# A nanobody against a ferritin-like protein from Sulfitobacter

The binder covers a mostly helical surface on its target, a ferritin-like domain-containing protein from Sulfitobacter. Arginines and glutamates lie there alongside nonpolar side chains, with a loop at the edge.

Target sequence: MQVISFNEMYISELQEARSFEAQLIRALPDMIAKAGDPDLKQALKTHQSETRGHLEHVTEILRRHEASLEEHKDHSMERLLSEADKWADMIEDRDQRDAGIIASAQRIEHYEMAVYGTLAAWAKQLGLGEDEKDLRAILTEEQAADKKLTMLAEKEINPSAT

Starting nanobody (VHH) sequence: QVQLQESGGGLVQPGGSLRLSCAASGSDLDVSRVGWYRQAPGKQREPVAISRVSGSAKYAEPVKGRFTISRDNAQNKVYLQMNSLKPEDTAVYYCWLLDLLTGKESWGQGTQVTVSS

This is the structural model for those sequences.
């Protein structure tokens, strides 16, 4: 059945999302430590707390579907995090480094927004209302985190880096 | 390797209280769902209380208002305060942990709770 095949696509993409949330949780402490600006540190700490909740929600969805939680590796997030580390190590000036951290964090946020937007649309098509509600709530939090980073970059960090 | 060790079980009279404790090692409770399950004789193991990473807790209907789950992430401890105990609460109580980073479940060995006159 095509719905069964589409459902397997949905589950596989949820397993990718679970992987990238777990990777981000492991990486955020170092990113927070490298941030110099106190407001940037706080924004990253707030997002760390949100990311733990996102991992739990995706895990809960997968368990409702009796899907595997075995280790899965999202290669896109792995590369995004690797590039974030490269930028942070390459930039000596604190203010310029903070601008780079925001750029990297926003790339990560937009990747996550794309995936959660897709998952929410697929959940809707599959008639999975509880899943769709949870996924749209996550998407809203990712969108809000991105907007906070943009505001911080434009009002404070980028002007100081120039 | 995650290891869970329960304590605090025992014999108590109806209407009494017990506090179960679970020591977790090899895990980070900041990224774990934790909880308590129980298994009465002749019955399947059932969830009693689940503490989510988000800070919320979920309770089985028969224990709502009588049991409270709590955790101390810094000390790697999980607790179940059981008040107004009834004979129906007699069971082996198991500490449970889901490591959200690995997706692996862990179970304790269980502690017997007996509510009898």
């Amino acid at each position: 059945m095509q719905v069964i095949s589409f459902n397997e696509m949905y589950i596989s993409e949820l397993q990718e999302a679970r992987s990238f949330e777990a990777q981000l949780i492991r990486a955020l402490p170092d990113m927070i430590a490298k941030a110099g600006d106190p407001d940037l540190k706080q924004a990253l700490k707030t997002h760390q707390s949100e990311t733990r909740g996102h991992l739990e929600h995706v895990t809960e969805i997968l368990r409702r579907h009796e899907a595997s939680l075995e280790e899965h590796k999202d290669h896109s997030m792995e590369r995004l995090l690797s590039e974030a580390d490269k930028w942070a190590d390459m930039i000596e000036d604190r203010d310029q480094r903070d601008a780079g951290i925001i750029a990297s964090a926003q790339r990560i946020e937009h990747y996550e927004m794309a995936v959660y937007g897709t998952l929410a649309a697929w959940a809707k098509q599959l008639g999975l209302g509880e899943d769709e509600k949870d996924l749209r709530a996550i998407l809203t939090e990712e969108q809000a985190a991105d907007k906070k980073l943009t505001m911080l970059a434009e009002k404070e960090i980028n002007p100081s880096a120039t | 390797q995650v290891q869970l060790q329960e304590s605090g079980g025992g014999l108590v009279q109806p209407g009494g209280s017990l506090r179960l404790s679970c020591a977790a090692s090899g895990s980070d409770l900041d990224v774990s769902r934790v909880g308590w399950y129980r298994q009465a004789p002749g019955k399947q193991r059932e969830p009693v209380a689940i503490s989510r990473v988000s800070g919320s807790a979920k309770y089985a209907e028969p224990v709502k208002g009588r049991f409270t789950i709590s955790r101390d992430n810094a000390q790697n401890k999980v607790y179940l305060q059981m008040n107004s105990l009834k004979p129906e609460d007699t069971a082996v109580y198991y500490c449970w942990l889901l490591d959200l980073l690995t997706g692996k479940e862990s179970w304790g060995q269980g502690t017997q709770v007996t509510v009898s006159s």

All structures and outcomes here are predicted by a model, not measured in experiments. Residues are numbered sequentially along each chain, without an antibody numbering scheme.

At the start, the binder's CDR1 and CDR2 loops meet target Arg52, Glu56 and Glu60, while CDR3 spans the surface from target Arg18 and Ile25 to Thr59 and Arg63. Each mutant is compared with its parent, the best design so far, and every mutation is in the binder.

## CDR3 and CDR1 beside the target's arginines

Binder Leu98 rests against target Arg63. What does L98I do?

Prediction: The mutant underperforms in silico and is set aside. It cannot be placed reliably on the target, so contacts offer no explanation. Branching closer to the backbone may fit this position poorly.

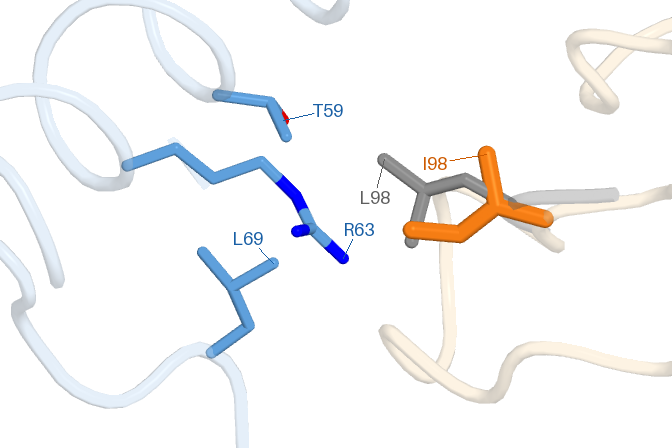
L98I near target Thr59, Arg63 and Leu69, with the old side chain gray, the new one orange and target residues blue. Each close-up shows one of several predicted models, with close polar atoms joined by dashes; the description keeps to bonds found in a majority of the models.

Binder Val31 lies against target Arg52, while its neighbor Ser32 has no consistent contact. How does V31L+S32N fare?

Prediction: Predicted binding is weaker, and the parent stays. The mutant's position on the target is uncertain, and neither mutation can be blamed alone.

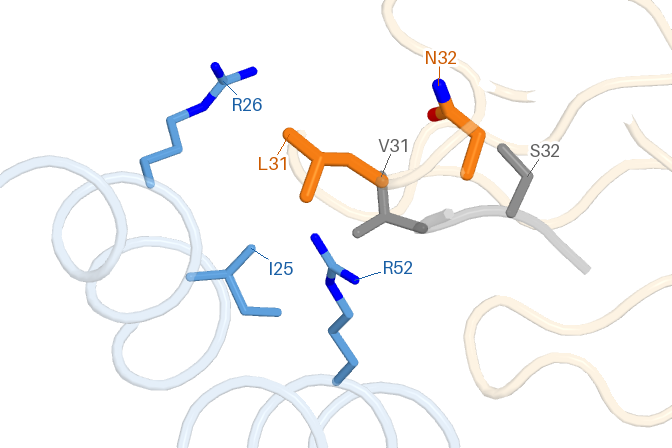
V31L+S32N with target Ile25, Arg26 and Arg52.

Binder Gly103 only grazes target Arg18 and Leu69. What happens with G103H?

Prediction: This mutation is predicted to be damaging and is dropped. No dependable complex emerges, though the loop may need glycine's small size or backbone freedom.

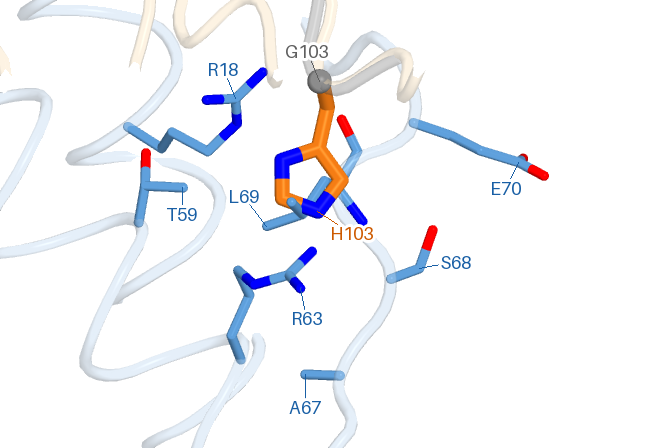
G103H laid onto the parent's pose, with nearby target residues including Arg18, Thr59, Arg63 and Leu69.

## Around target Glu56

In CDR2, binder Val53 sits against target Arg52 and Glu56, and its backbone hydrogen-bonds to that glutamate. What is the effect of V53N?

Prediction: The mutant is a poorer predicted binder, so valine remains. The model settles on no trustworthy arrangement. A polar amide may be less suited than valine to covering the carbon stems of these charged target residues.

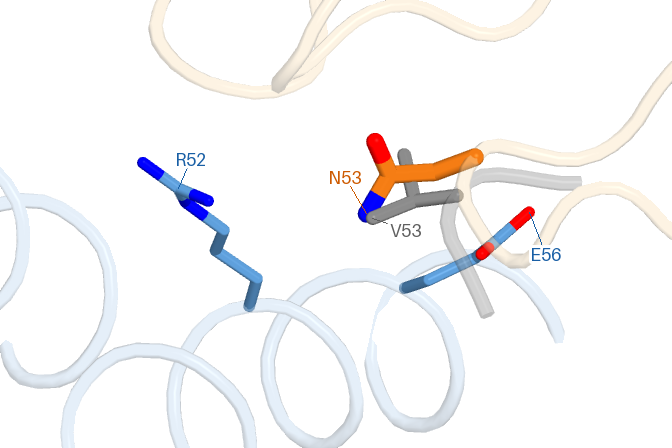
V53N with target Arg52 and Glu56.

Next along the loop, binder Ser54 makes only glancing contact with target Glu56. How does S54A compare?

Prediction: S54A is predicted to be helpful, and this mutant becomes the parent. The backbone of Ala54 now hydrogen-bonds to target Glu56. Since a methyl group cannot form such a bond, the benefit probably comes from how the loop sits against the carboxylate.

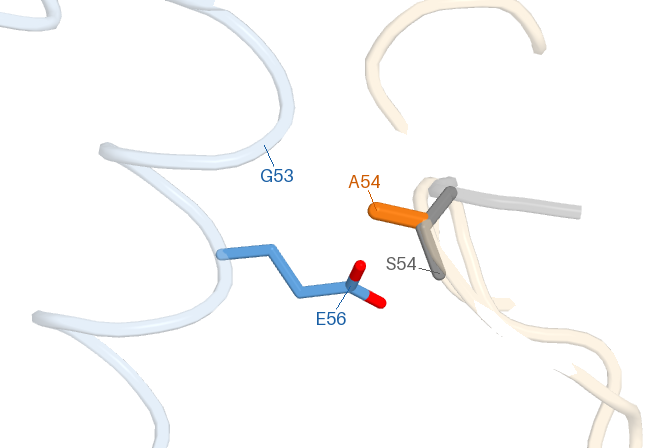
S54A with target Gly53 and Glu56.

Binder Arg52 leans on target Glu56, and binder Thr102 in CDR3 skims target Arg18 and Leu69. What follows from R52K+T102E?

Prediction: The pair outperforms the parent in silico, and both mutations are carried forward. Binder Glu102 forms a salt bridge with target Arg26. Binder Lys52 hardly reaches target Glu56, and binder Arg33 loses a salt bridge that it made to target Glu60 in the parent. The new charge pair plausibly outweighs these losses, but this mutant cannot separate the two mutations.

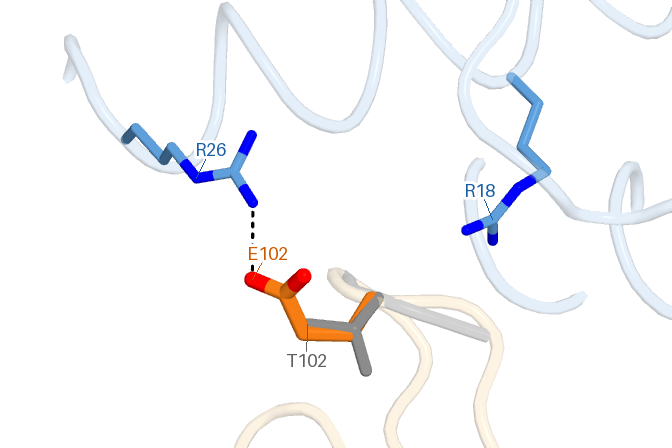
T102E with target Arg18 and Arg26.

In CDR1, binder Arg33 presses against target Glu56 and forms a salt bridge with it. What does R33I do?

Prediction: Predicted binding is stronger, making this the new parent. Binder Ile33 lies against target Glu56 and Glu60. Binder Lys52 now settles against Glu56 too and forms a salt bridge with Glu60, although the backbone bond from binder Ala54 is lost. A nonpolar residue here may cover the glutamate stems while leaving the charge pairing to lysine.

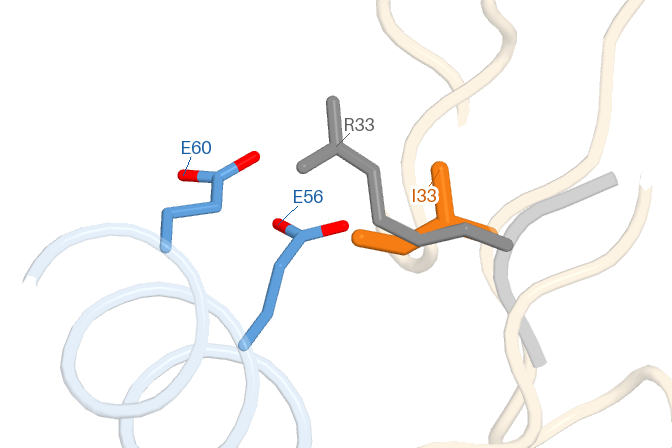
R33I with target Glu56 and Glu60.

## CDR1 and the edge of CDR2

Binder Asp30 only brushes target Arg52 in this parent. How does D30F fare?

Prediction: D30F is predicted to be tolerated, with no clear gain, and is not adopted. The ring makes equally faint contact with target Arg52, so its extra nonpolar surface apparently goes unused.

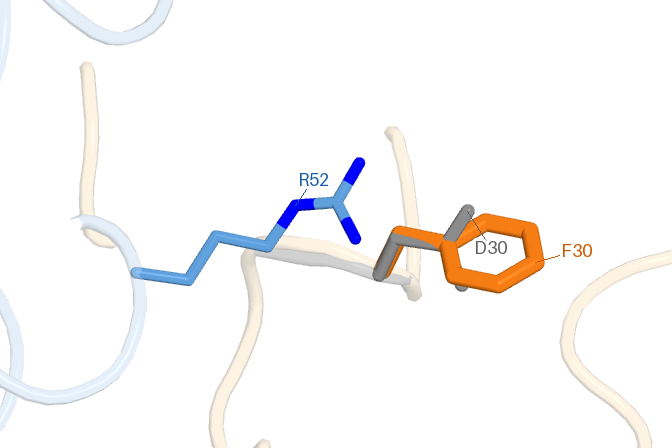
D30F with target Arg52.

Binder Ser56 in CDR2 has no lasting contact with the target. What happens with S56P?

Prediction: The mutation is predicted to be advantageous and is kept. Pro56 also stays clear of the target, but the backbone hydrogen bond from binder Ala54 to target Glu56 returns. Proline restricts backbone motion and may hold CDR2 in a suitable shape.

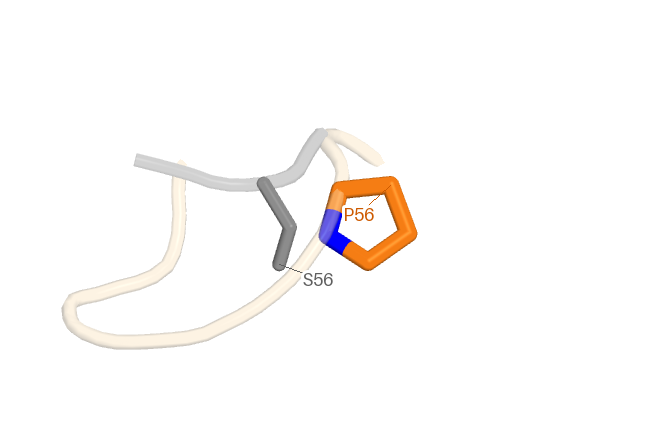
S56P, with no target residue close enough to be drawn.

Binder Asp30 now rests against target Arg52. What is the effect of D30A?

Prediction: Predicted binding is about the same, and the parent keeps aspartate. Alanine scarcely reaches target Arg52. Together with D30F, this suggests that the contact contributes little.

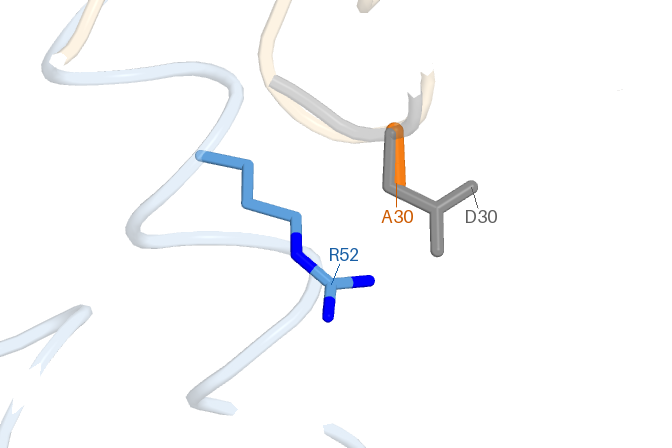
D30A with target Arg52.

Binder Ile33 lies against target Glu56 in the current parent. How does I33M compare?

Prediction: This mutant is a better predicted binder and takes over as parent. Met33 contacts both target Glu56 and Glu60. Its longer, flexible side chain probably spans more easily these glutamates, which sit one helical turn apart.

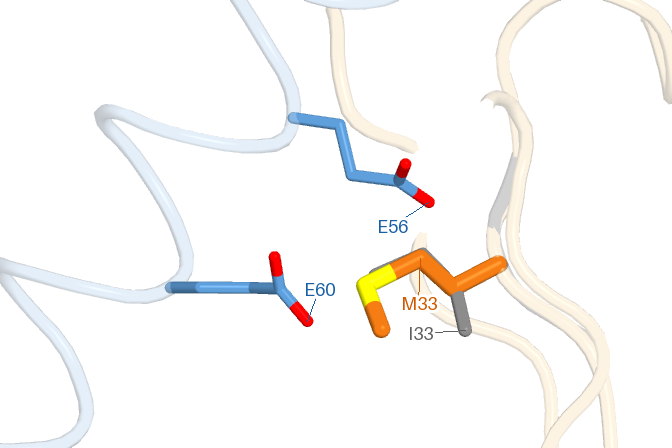
I33M with target Glu56 and Glu60.

## The middle of CDR3

Binder Leu101 covers target Ala22, Ile25 and Arg26, and its backbone hydrogen-bonds to target Arg18. What does L101A do?

Prediction: L101A is predicted to be harmful, so leucine stays. Alanine loses that packing, and its backbone bonds to target Arg26 instead. Binder Asp30 gains contact with target Arg52, but a methyl group at position 101 is probably too small to cover the nonpolar patch.

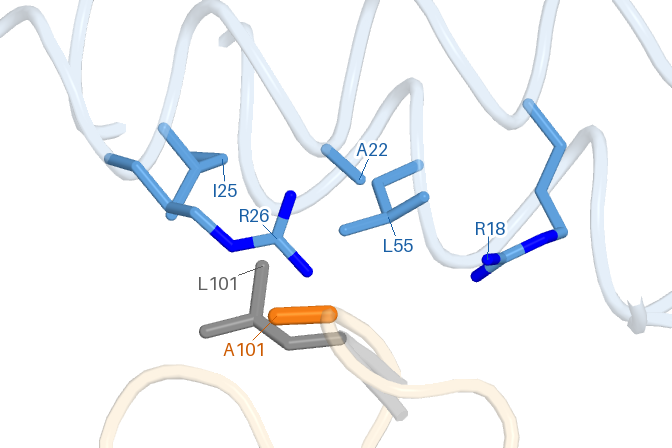
L101A with target Arg18, Ala22, Ile25, Arg26 and Leu55.

Binder Gly103 still lies just within reach of target Arg18 and Leu69. How does G103Y fare?

Prediction: The mutant underperforms in silico and is discarded. Tyr103 lies against target Thr59, Arg63 and Leu69 and hydrogen-bonds to Arg63. Binder Asp30 and Leu101 also gain contact with target Arg52 and Leu55, respectively. However, binder Met33 loses contact with target Glu60, and binder Leu101 loses its backbone bond to target Arg18. As may be true of histidine, a bulky ring here seems to disturb the fit more than new contacts can repay.

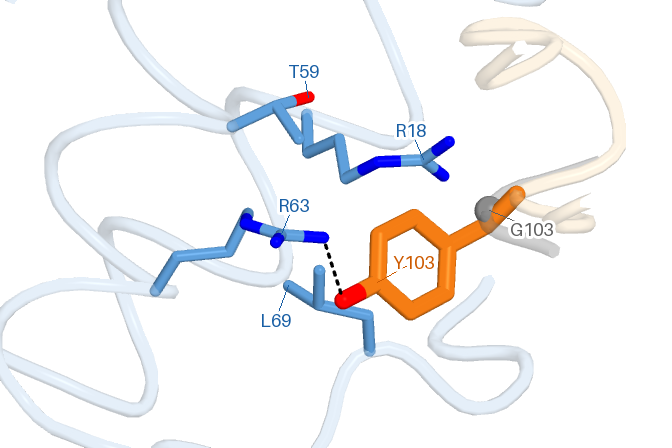
G103Y with target Arg18, Thr59, Arg63 and Leu69.

## CDR2 and CDR3 across the helices

Binder Lys52 rests on target Glu56 and forms a salt bridge with target Glu60. What follows from K52R, which restores the starting residue?

Prediction: The reversal is predicted to be harmless but no improvement, so lysine is retained. Arginine makes the same contacts, suggesting that either positive side chain serves. This hints that T102E drove the gain from R52K+T102E, although the surrounding residues have since changed.

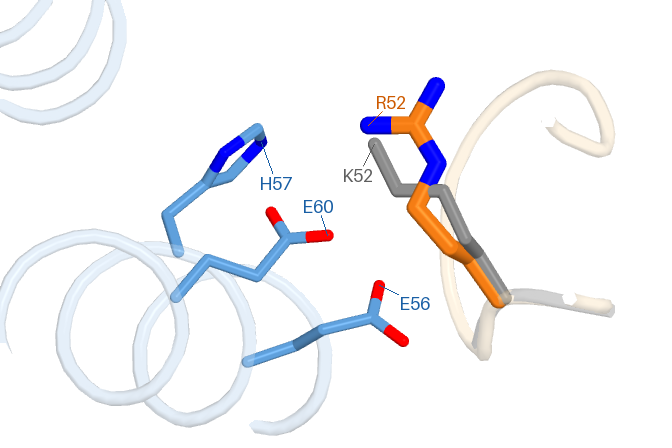
K52R with target Glu56, His57 and Glu60.

Binder Val53 contacts target Arg52 and Glu56, and binder Leu101 covers target Ala22, Ile25 and Arg26. Their backbones bond to target Glu56 and Arg18, respectively. What happens with V53T+L101Q?

Prediction: Predicted binding is far weaker, and the parent stands. Thr53 keeps the contacts with target Glu56 and adds a side-chain hydrogen bond to it, but loses target Arg52. Gln101 touches target Ile25 and hydrogen-bonds to the backbone of target Ala22, giving up leucine's other contacts. Binder Ala54 also loses its backbone bond. Polar groups must shed water to enter an interface, and the new bonds probably cannot repay that cost and the lost packing. Each mutation's share is unknown.

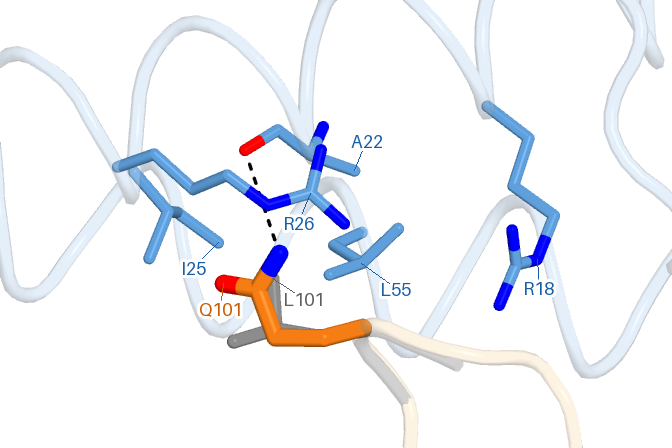
L101Q with target Arg18, Ala22, Ile25, Arg26 and Leu55.

## The whole interface

The best design is the mutant that gained I33M. Relative to the start it carries R33M+R52K+S54A+S56P+T102E, and it is a far better predicted binder, with a confidently modelled interface.

Final sequence: QVQLQESGGGLVQPGGSLRLSCAASGSDLDVSMVGWYRQAPGKQREPVAISKVAGPAKYAEPVKGRFTISRDNAQNKVYLQMNSLKPEDTAVYYCWLLDLLEGKESWGQGTQVTVSS

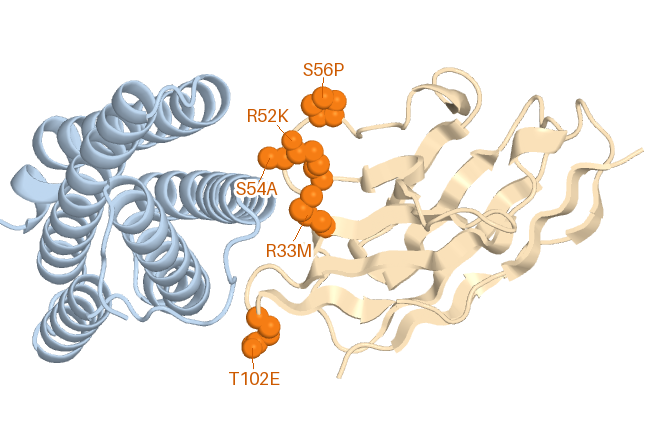
The final complex, with the target pale blue, the binder pale orange and side chains that differ from the start as orange spheres.

The predictions favor nonpolar side chains laid across the helices, even over charged residues. Binder position 101 suits leucine, large enough to cover target Ala22, Ile25 and Arg26. Binder position 53 suits valine against target Arg52 and Glu56, and position 33 suits methionine across target Glu56 and Glu60. Binder Val31, Leu98 and Leu100 complete this layer, though Leu100 was never varied.

They also favor backbone hydrogen bonds from binder Leu100 and Leu101 to target Arg18, and from CDR2 to target Glu56, apparently helped by binder Ala54 and Pro56. Complementary charges accompany these: binder lysine or arginine at 52 for target Glu60, binder Glu102 for target Arg26, and the unvaried binder Glu105 for target Arg63.

Binder position 30 accepts either a small or a large side chain. Elsewhere in the binder, the predictions argue against rings at 103, isoleucine at 98, the V31L+S32N pair, shrinking Leu101, and trading the nonpolar packing at 53 and 101 for polar contacts.